# Reading a nanobody's interface with a VOC family protein

The target, a VOC family protein from Actinomycetota or possibly one domain of it: MAVRRIMPYHESLDFEATRTFYTRVLGLEEASFGGGYIGFGSGQAQVVFAPPGVEPVLPDMGVDVDSREAVDAAHSEAVRAGHEVIYGPVDEPWGVRRFFVRDPHGVVISVLAHD

The starting binder, a 117-residue nanobody: QVQLAESGGGLVQPGGSLRLSCSASGGDEPIYANGWYRQAPGKQRELVASISEAGGGYTNYADSVKGRFTISRDNVEKRVYLEMNNLKPEDTAVYYCNAVTSYNEYWGQGTQVTVSS

The site includes the target's P51–P56 loop, its glycine-rich G34–G36 loop, helical residues F15 and R19, and a patch around Y87, E92 and W94. Numbering is sequential along each chain and follows no antibody scheme.

All structures and binding outcomes here are computed, not measured. Each step makes two substitutions in the template, the best design so far, and is compared with it. Substituted residues always belong to the binder.

## CDR2 and CDR3

Problem 1. Binder E53 lies against target W94, and E105 against target F15. Does E53M+E105M strengthen predicted binding?

Solution. Yes, it does, and this becomes the template. M53 covers target P93 and W94, M105 reaches target L13, F15 and P51, and binder Y37 picks up L13. Both patches are nonpolar, so methionine probably suits them better than charged glutamate, though the two contributions cannot be separated.

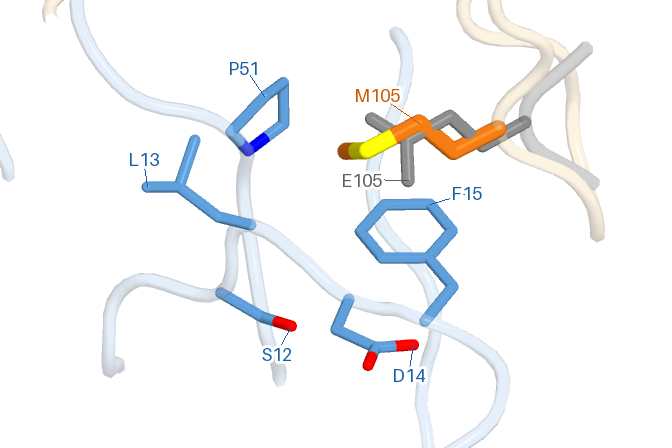
E105M beside target L13, F15 and P51, with the old side chain gray, the new one orange and target residues blue. Only one of the repeated predictions is pictured each time, with dashes for its possible hydrogen bonds; the text follows the consensus of the predictions, so the two can differ.

Problem 2. Binder G56 grazes target E92 and P93, while Y58 rests on target V54, E55 and P56. Can you comment on whether G56A+Y58R favours or disfavours binding?

Solution. It disfavours predicted binding, so the template stays. A56 makes no lasting contact. R58 forms a salt bridge with target E55 but sits near the positive target R98, and repulsion may cancel the benefit.

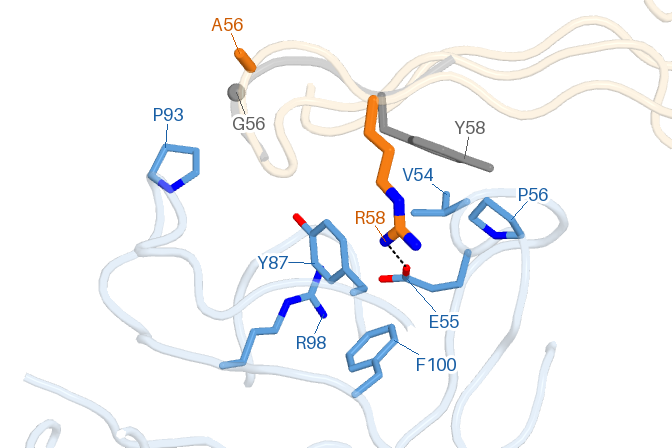
Y58R and G56A with target E55, P56, Y87 and R98.

Problem 3. Binder Y103 lies along target E30–S32 and hydrogen-bonds to S32 and, through its own backbone, to target R19. N104 brushes target F15 and R19. How does binding shift, if at all, with Y103P+N104S?

Solution. Predicted binding barely shifts, and the template is unchanged. P103 retains only the R19 bond, S104 skims F15, and binder W107 gains target L13. The tyrosine ring therefore seems dispensable.

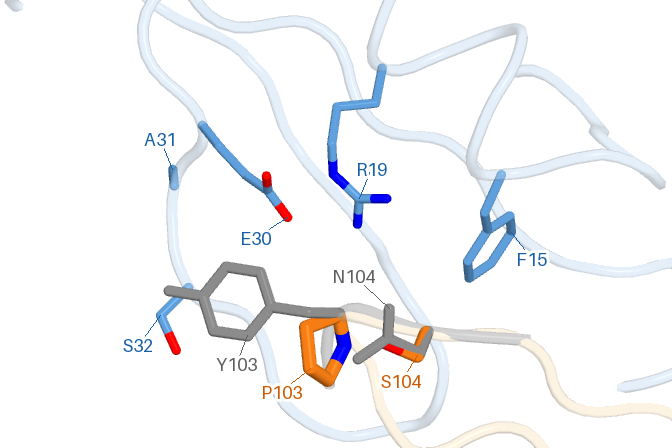
Y103P and N104S with target F15, R19 and E30–S32.

Problem 4. Binder A54 sits loosely among target V54, Y87, E92, W94 and R98, and Y103 still lies along target E30–S32. Does A54T+Y103F strengthen predicted binding?

Solution. Yes, and both substitutions are carried forward. T54 hydrogen-bonds to target E55 and the V54 backbone and leans on Y87. F103 keeps the ring contacts and R19 bond but loses the S32 bond. Threonine's new bonds are the likelier cause, although neither change is tested alone.

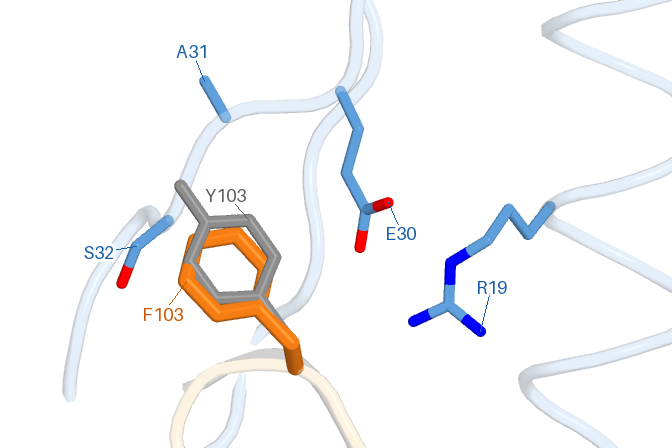
Y103F with target R19, E30, A31 and S32.

## Around the target's G34–G36 and P51–P56 loops

Problem 5. Binder Y32 covers target G35 and G36, and S50 hydrogen-bonds to the target G53 backbone. Would you expect Y32T+S50Y to favour or disfavour binding?

Solution. It is predicted to do neither, and the template stands. T32 hardly reaches G36. Y50 trades its bond for contact with target P51, G53 and V54, while binder Y37 and N60 gain bonds to that loop's backbone. Gains and losses plausibly balance.

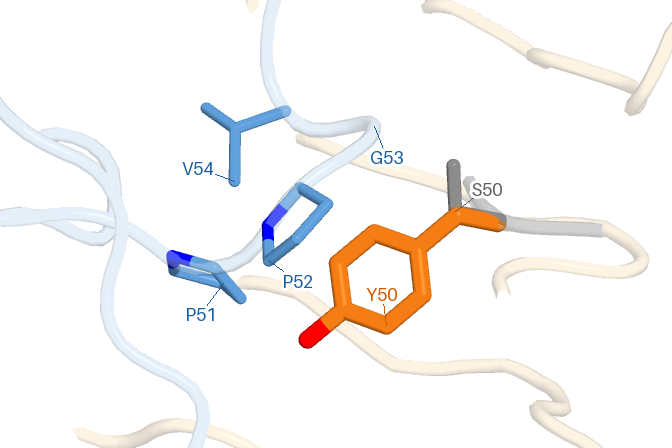
S50Y with target P51–V54.

Problem 6. Binder S52 touches target V54 and hydrogen-bonds to its backbone, while Y58 rests on target V54–P56. Can you tell how binding shifts with S52G+Y58R?

Solution. Predicted binding shifts far downward, and the pair is dropped. The complex cannot be modelled reliably, so there are no new contacts to read. Both steps containing R58 fare worse, and removing the serine's hold on the loop may deepen this loss.

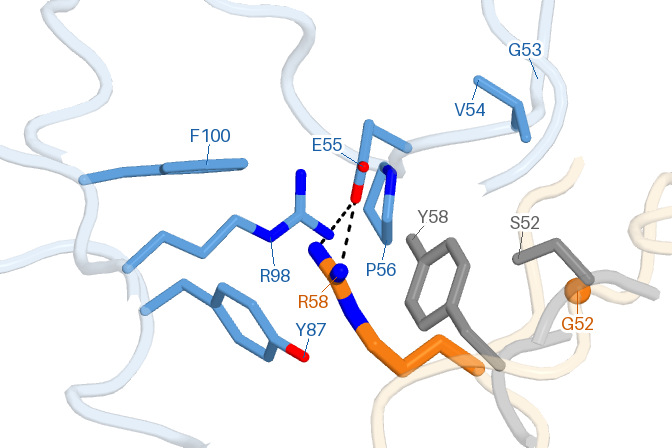
Y58R and S52G with target V54, E55, P56 and R98.

Problem 7. The backbone of binder G55 hydrogen-bonds to target Y87 and E92, and S102 grazes target S32 and Y37. Does G55H+S102T strengthen predicted binding?

Solution. No, it gets weaker, and the template stays. H55 bonds to target E55 and touches P56 and Y87, but both backbone bonds vanish, as does binder T54's bond to E55. T102 remains peripheral. A side chain at 55 probably disturbs the close approach that glycine allows.

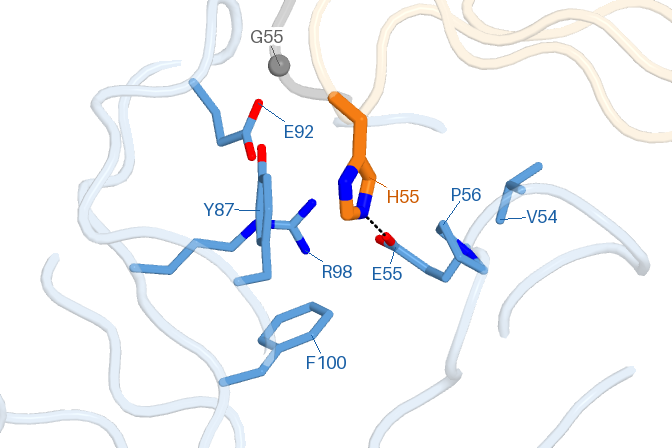
G55H with target E55, P56, Y87 and E92.

Problem 8. Binder S50 bonds to the target G53 backbone, and Y58 lies on target V54–P56. Can you comment on whether S50N+Y58L favours or disfavours binding?

Solution. It does neither in the prediction, so nothing is carried forward. N50 preserves the G53 bond, and L58 still covers target E55 and P56. Binder N60 gains bonds to the loop backbone while T54 loses its bond to E55. An uncharged, nonpolar side chain may be enough at 58.

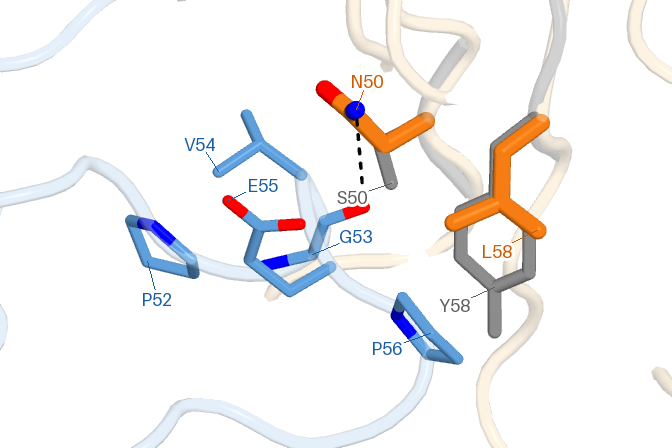
Y58L and S50N with target G53, V54, E55 and P56.

Problem 9. Binder A33 only just reaches target V54. F103 lies along target E30–S32, its backbone bonded to target R19. How does binding shift, if at all, with A33Y+F103G?

Solution. Predicted binding shifts upward, giving a new template. Y33 spreads over target P51, P52 and V54 and hydrogen-bonds to the P52 backbone. G103 keeps just the R19 bond. Aromatic rings pair well with prolines, so Y33 is the probable, though not isolated, source of the gain.

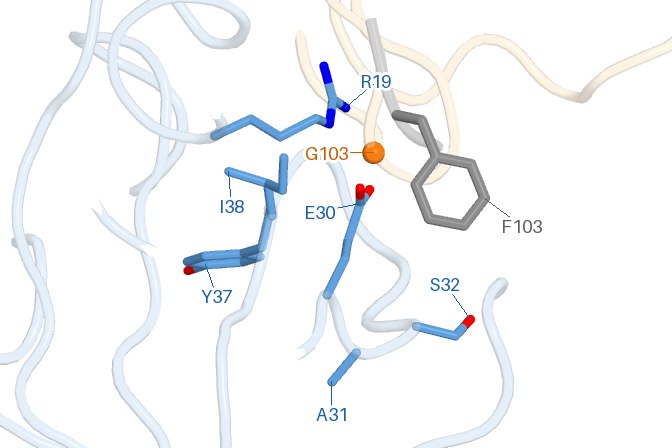
F103G with target R19 and E30–S32.

Problem 10. Binder S52 touches target V54 and bonds to its backbone, while the G103 backbone bonds to target R19. Does S52N+G103S strengthen predicted binding?

Solution. No, it weakens, and the template is retained. Both new residues keep the old contacts, but binder Y33 loses its packing on target P52, and binder T54 its packing on target E55. The bulkier asparagine may nudge its neighbours, but the contacts offer no firm explanation.

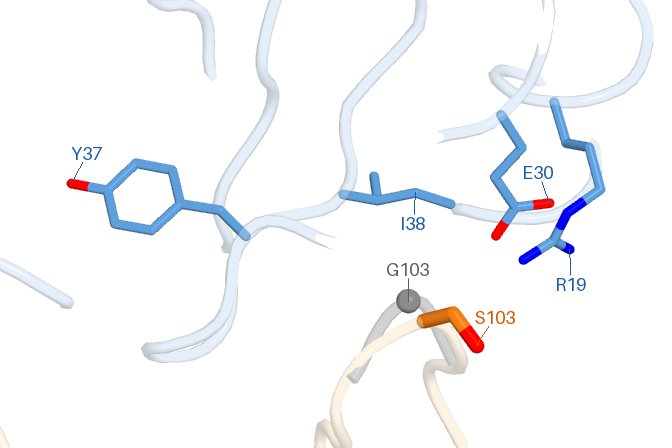
G103S with target R19, E30, Y37 and I38.

## CDR1 and its neighbours

Problem 11. Binder Y33 covers target P51, P52 and V54 and bonds to the P52 backbone. The G55 backbone bonds to target Y87 and E92. Would you expect Y33F+G55F to favour or disfavour binding?

Solution. It strongly disfavours predicted binding and is set aside. F33, lacking a hydroxyl, stays on the loop but loses P52. F55 touches target P56, Y87 and F100 and keeps the Y87 bond, but not the one to E92. Binder S50 also loses its bond to target G53. Added nonpolar contact apparently cannot replace these hydrogen bonds.

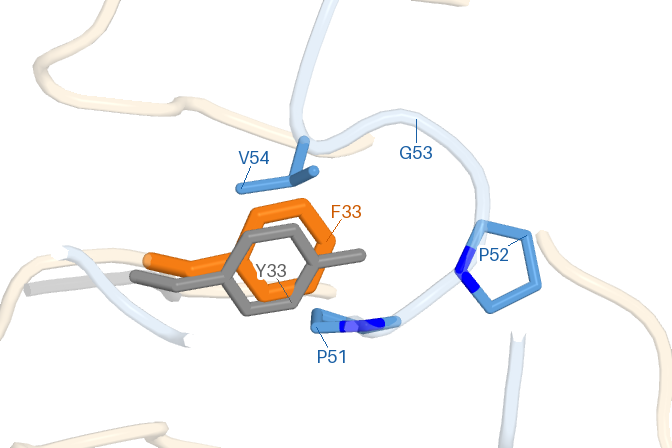
Y33F with target P51, P52, G53 and V54.

Problem 12. Binder Y33 holds target P51, P52 and V54, and T101 brushes target G36. Can you tell how binding shifts with Y33L+T101S?

Solution. Predicted binding falls steeply, so the template stays. Neither new residue makes a stable contact, and binder M53 leaves target P93 and W94. Earlier templates manage with alanine at 33, so this may reflect a wider shift in the pose as well as the missing ring.

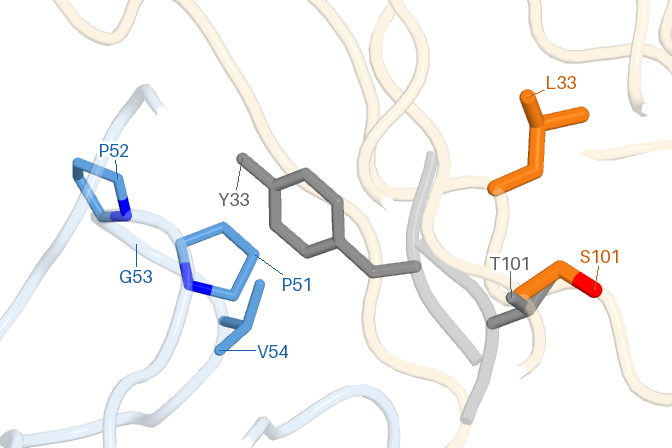
Y33L and T101S with target P51–V54.

Problem 13. Binder Y33 again starts on target P51, P52 and V54. T54 bonds to target E55 and the V54 backbone and touches Y87. Does Y33P+T54S strengthen predicted binding?

Solution. No, it becomes far weaker, and the pair is dropped. P33 loses steady contact, and binder Y32 lets go of target G35 and G36. S54 bonds to Y87 in place of V54 and E55. Proline may distort CDR1, and both positions give up their hold on the target's P51–P56 loop.

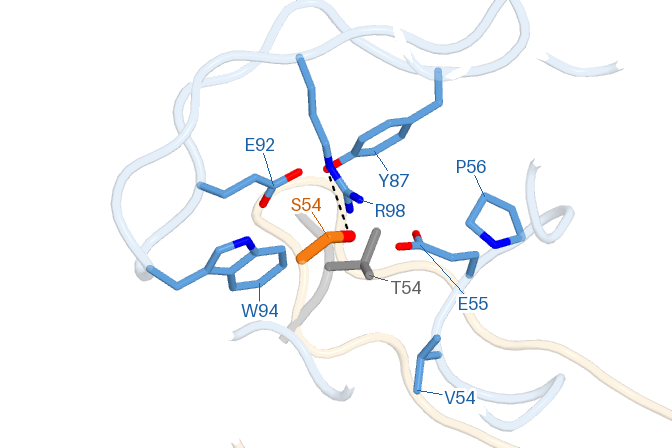
T54S with target V54, E55 and Y87.

## The flanks of the site

Problem 14. Binder M53 covers target P93 and W94, and the G103 backbone bonds to target R19. Can you comment on whether M53E+G103Y favours or disfavours binding?

Solution. Predicted binding stays about the same, as does the template. E53 touches only W94, while Y103 regains target E30–S32 and keeps the R19 bond. Either both changes matter little or they offset each other. This hints, without proof, that M105 supplies much of the gain in step 1.

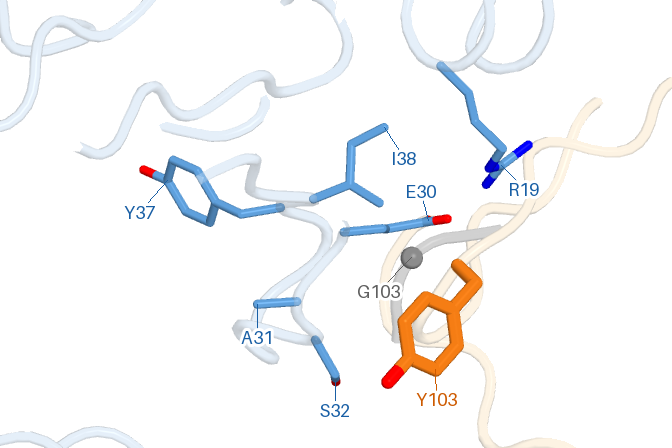
G103Y with target R19, E30, A31 and S32.

Problem 15. Binder Y32 lies across target G34–G36 and W94, and the G103 backbone bonds to target R19. How does binding shift, if at all, with Y32H+G103S?

Solution. It does not shift appreciably in the prediction, and the template stands. H32 touches only target G36 but adds a bond to its backbone, which may compensate. S103 keeps the R19 bond. G103S is tolerated here even though binder Y33 again loses packing on target P52, which points to S52N as the likelier liability in step 10.

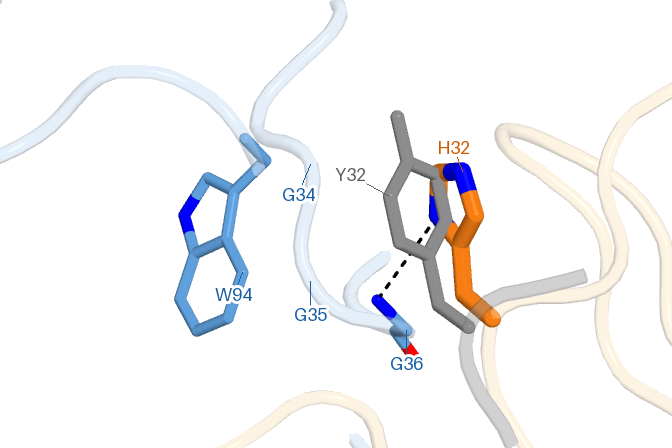
Y32H with target G34, G35, G36 and W94.

Problem 16. Binder T54 bonds to target E55 and the V54 backbone and touches Y87, while M105 meets target L13, F15 and P51. Does T54I+M105Y strengthen predicted binding?

Solution. No, it weakens greatly, and the template stays. I54 touches target G35, V54, E55 and W94, but has no hydroxyl and loses both bonds. Y105 keeps F15 and P51, yet it and binder Y37 both lose L13. Lost polar bonds and a poorer fit for the rigid ring could each contribute.

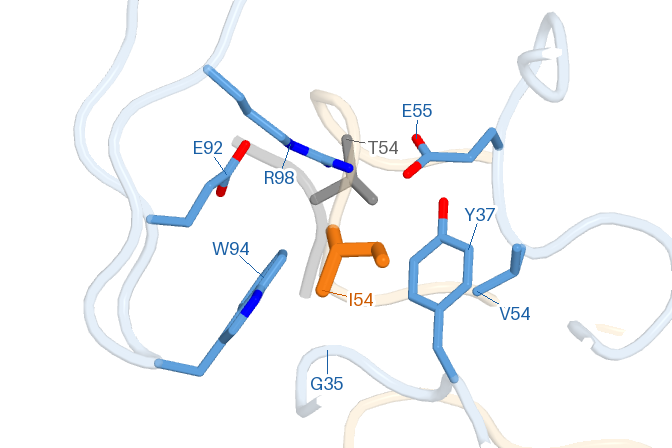
T54I with target G35, V54, E55 and W94.

## What this target wants

The best design is the template from step 9, carrying A33Y+E53M+A54T+Y103G+E105M. It is predicted to bind far better than the starting nanobody, with a confidently modelled interface.

Its sequence: QVQLAESGGGLVQPGGSLRLSCSASGGDEPIYYNGWYRQAPGKQRELVASISMTGGGYTNYADSVKGRFTISRDNVEKRVYLEMNNLKPEDTAVYYCNAVTSGNMYWGQGTQVTVSS

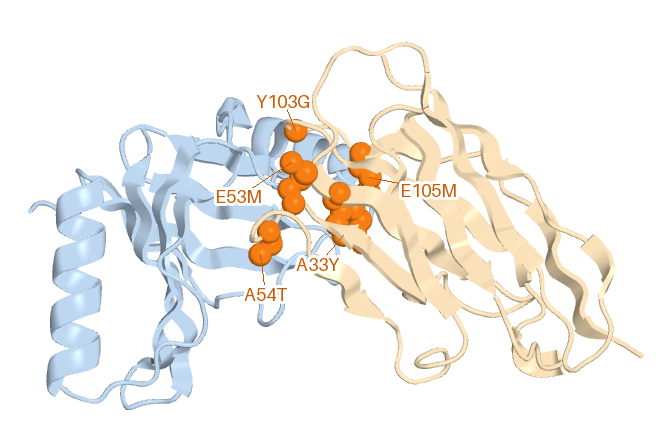
The whole final complex, with the target pale blue, the binder pale orange and side chains that differ from the start as orange spheres.

Because substitutions come in pairs, preferences at single positions are inferences. The predictions favour a binder that grips the target's P51–P56 loop: tyrosine at 33 to cover the prolines and bond to the backbone, serine at 52, and threonine at 54 to bond to target V54 and E55. They also favour glycine at 55, whose backbone reaches target Y87 and E92, an uncharged tyrosine or leucine at 58, and flexible, nonpolar methionine at 105 against target L13, F15 and P51.

Binder positions 32, 50, 53 and 103 appear more forgiving, and every residue tried at 103 keeps the backbone bond to target R19. The predictions discourage arginine at 58 near target R98, bulky residues at 55, replacing Y33, S52 or T54, and trading hydrogen bonds at 33, 54 or 55 for extra nonpolar contact.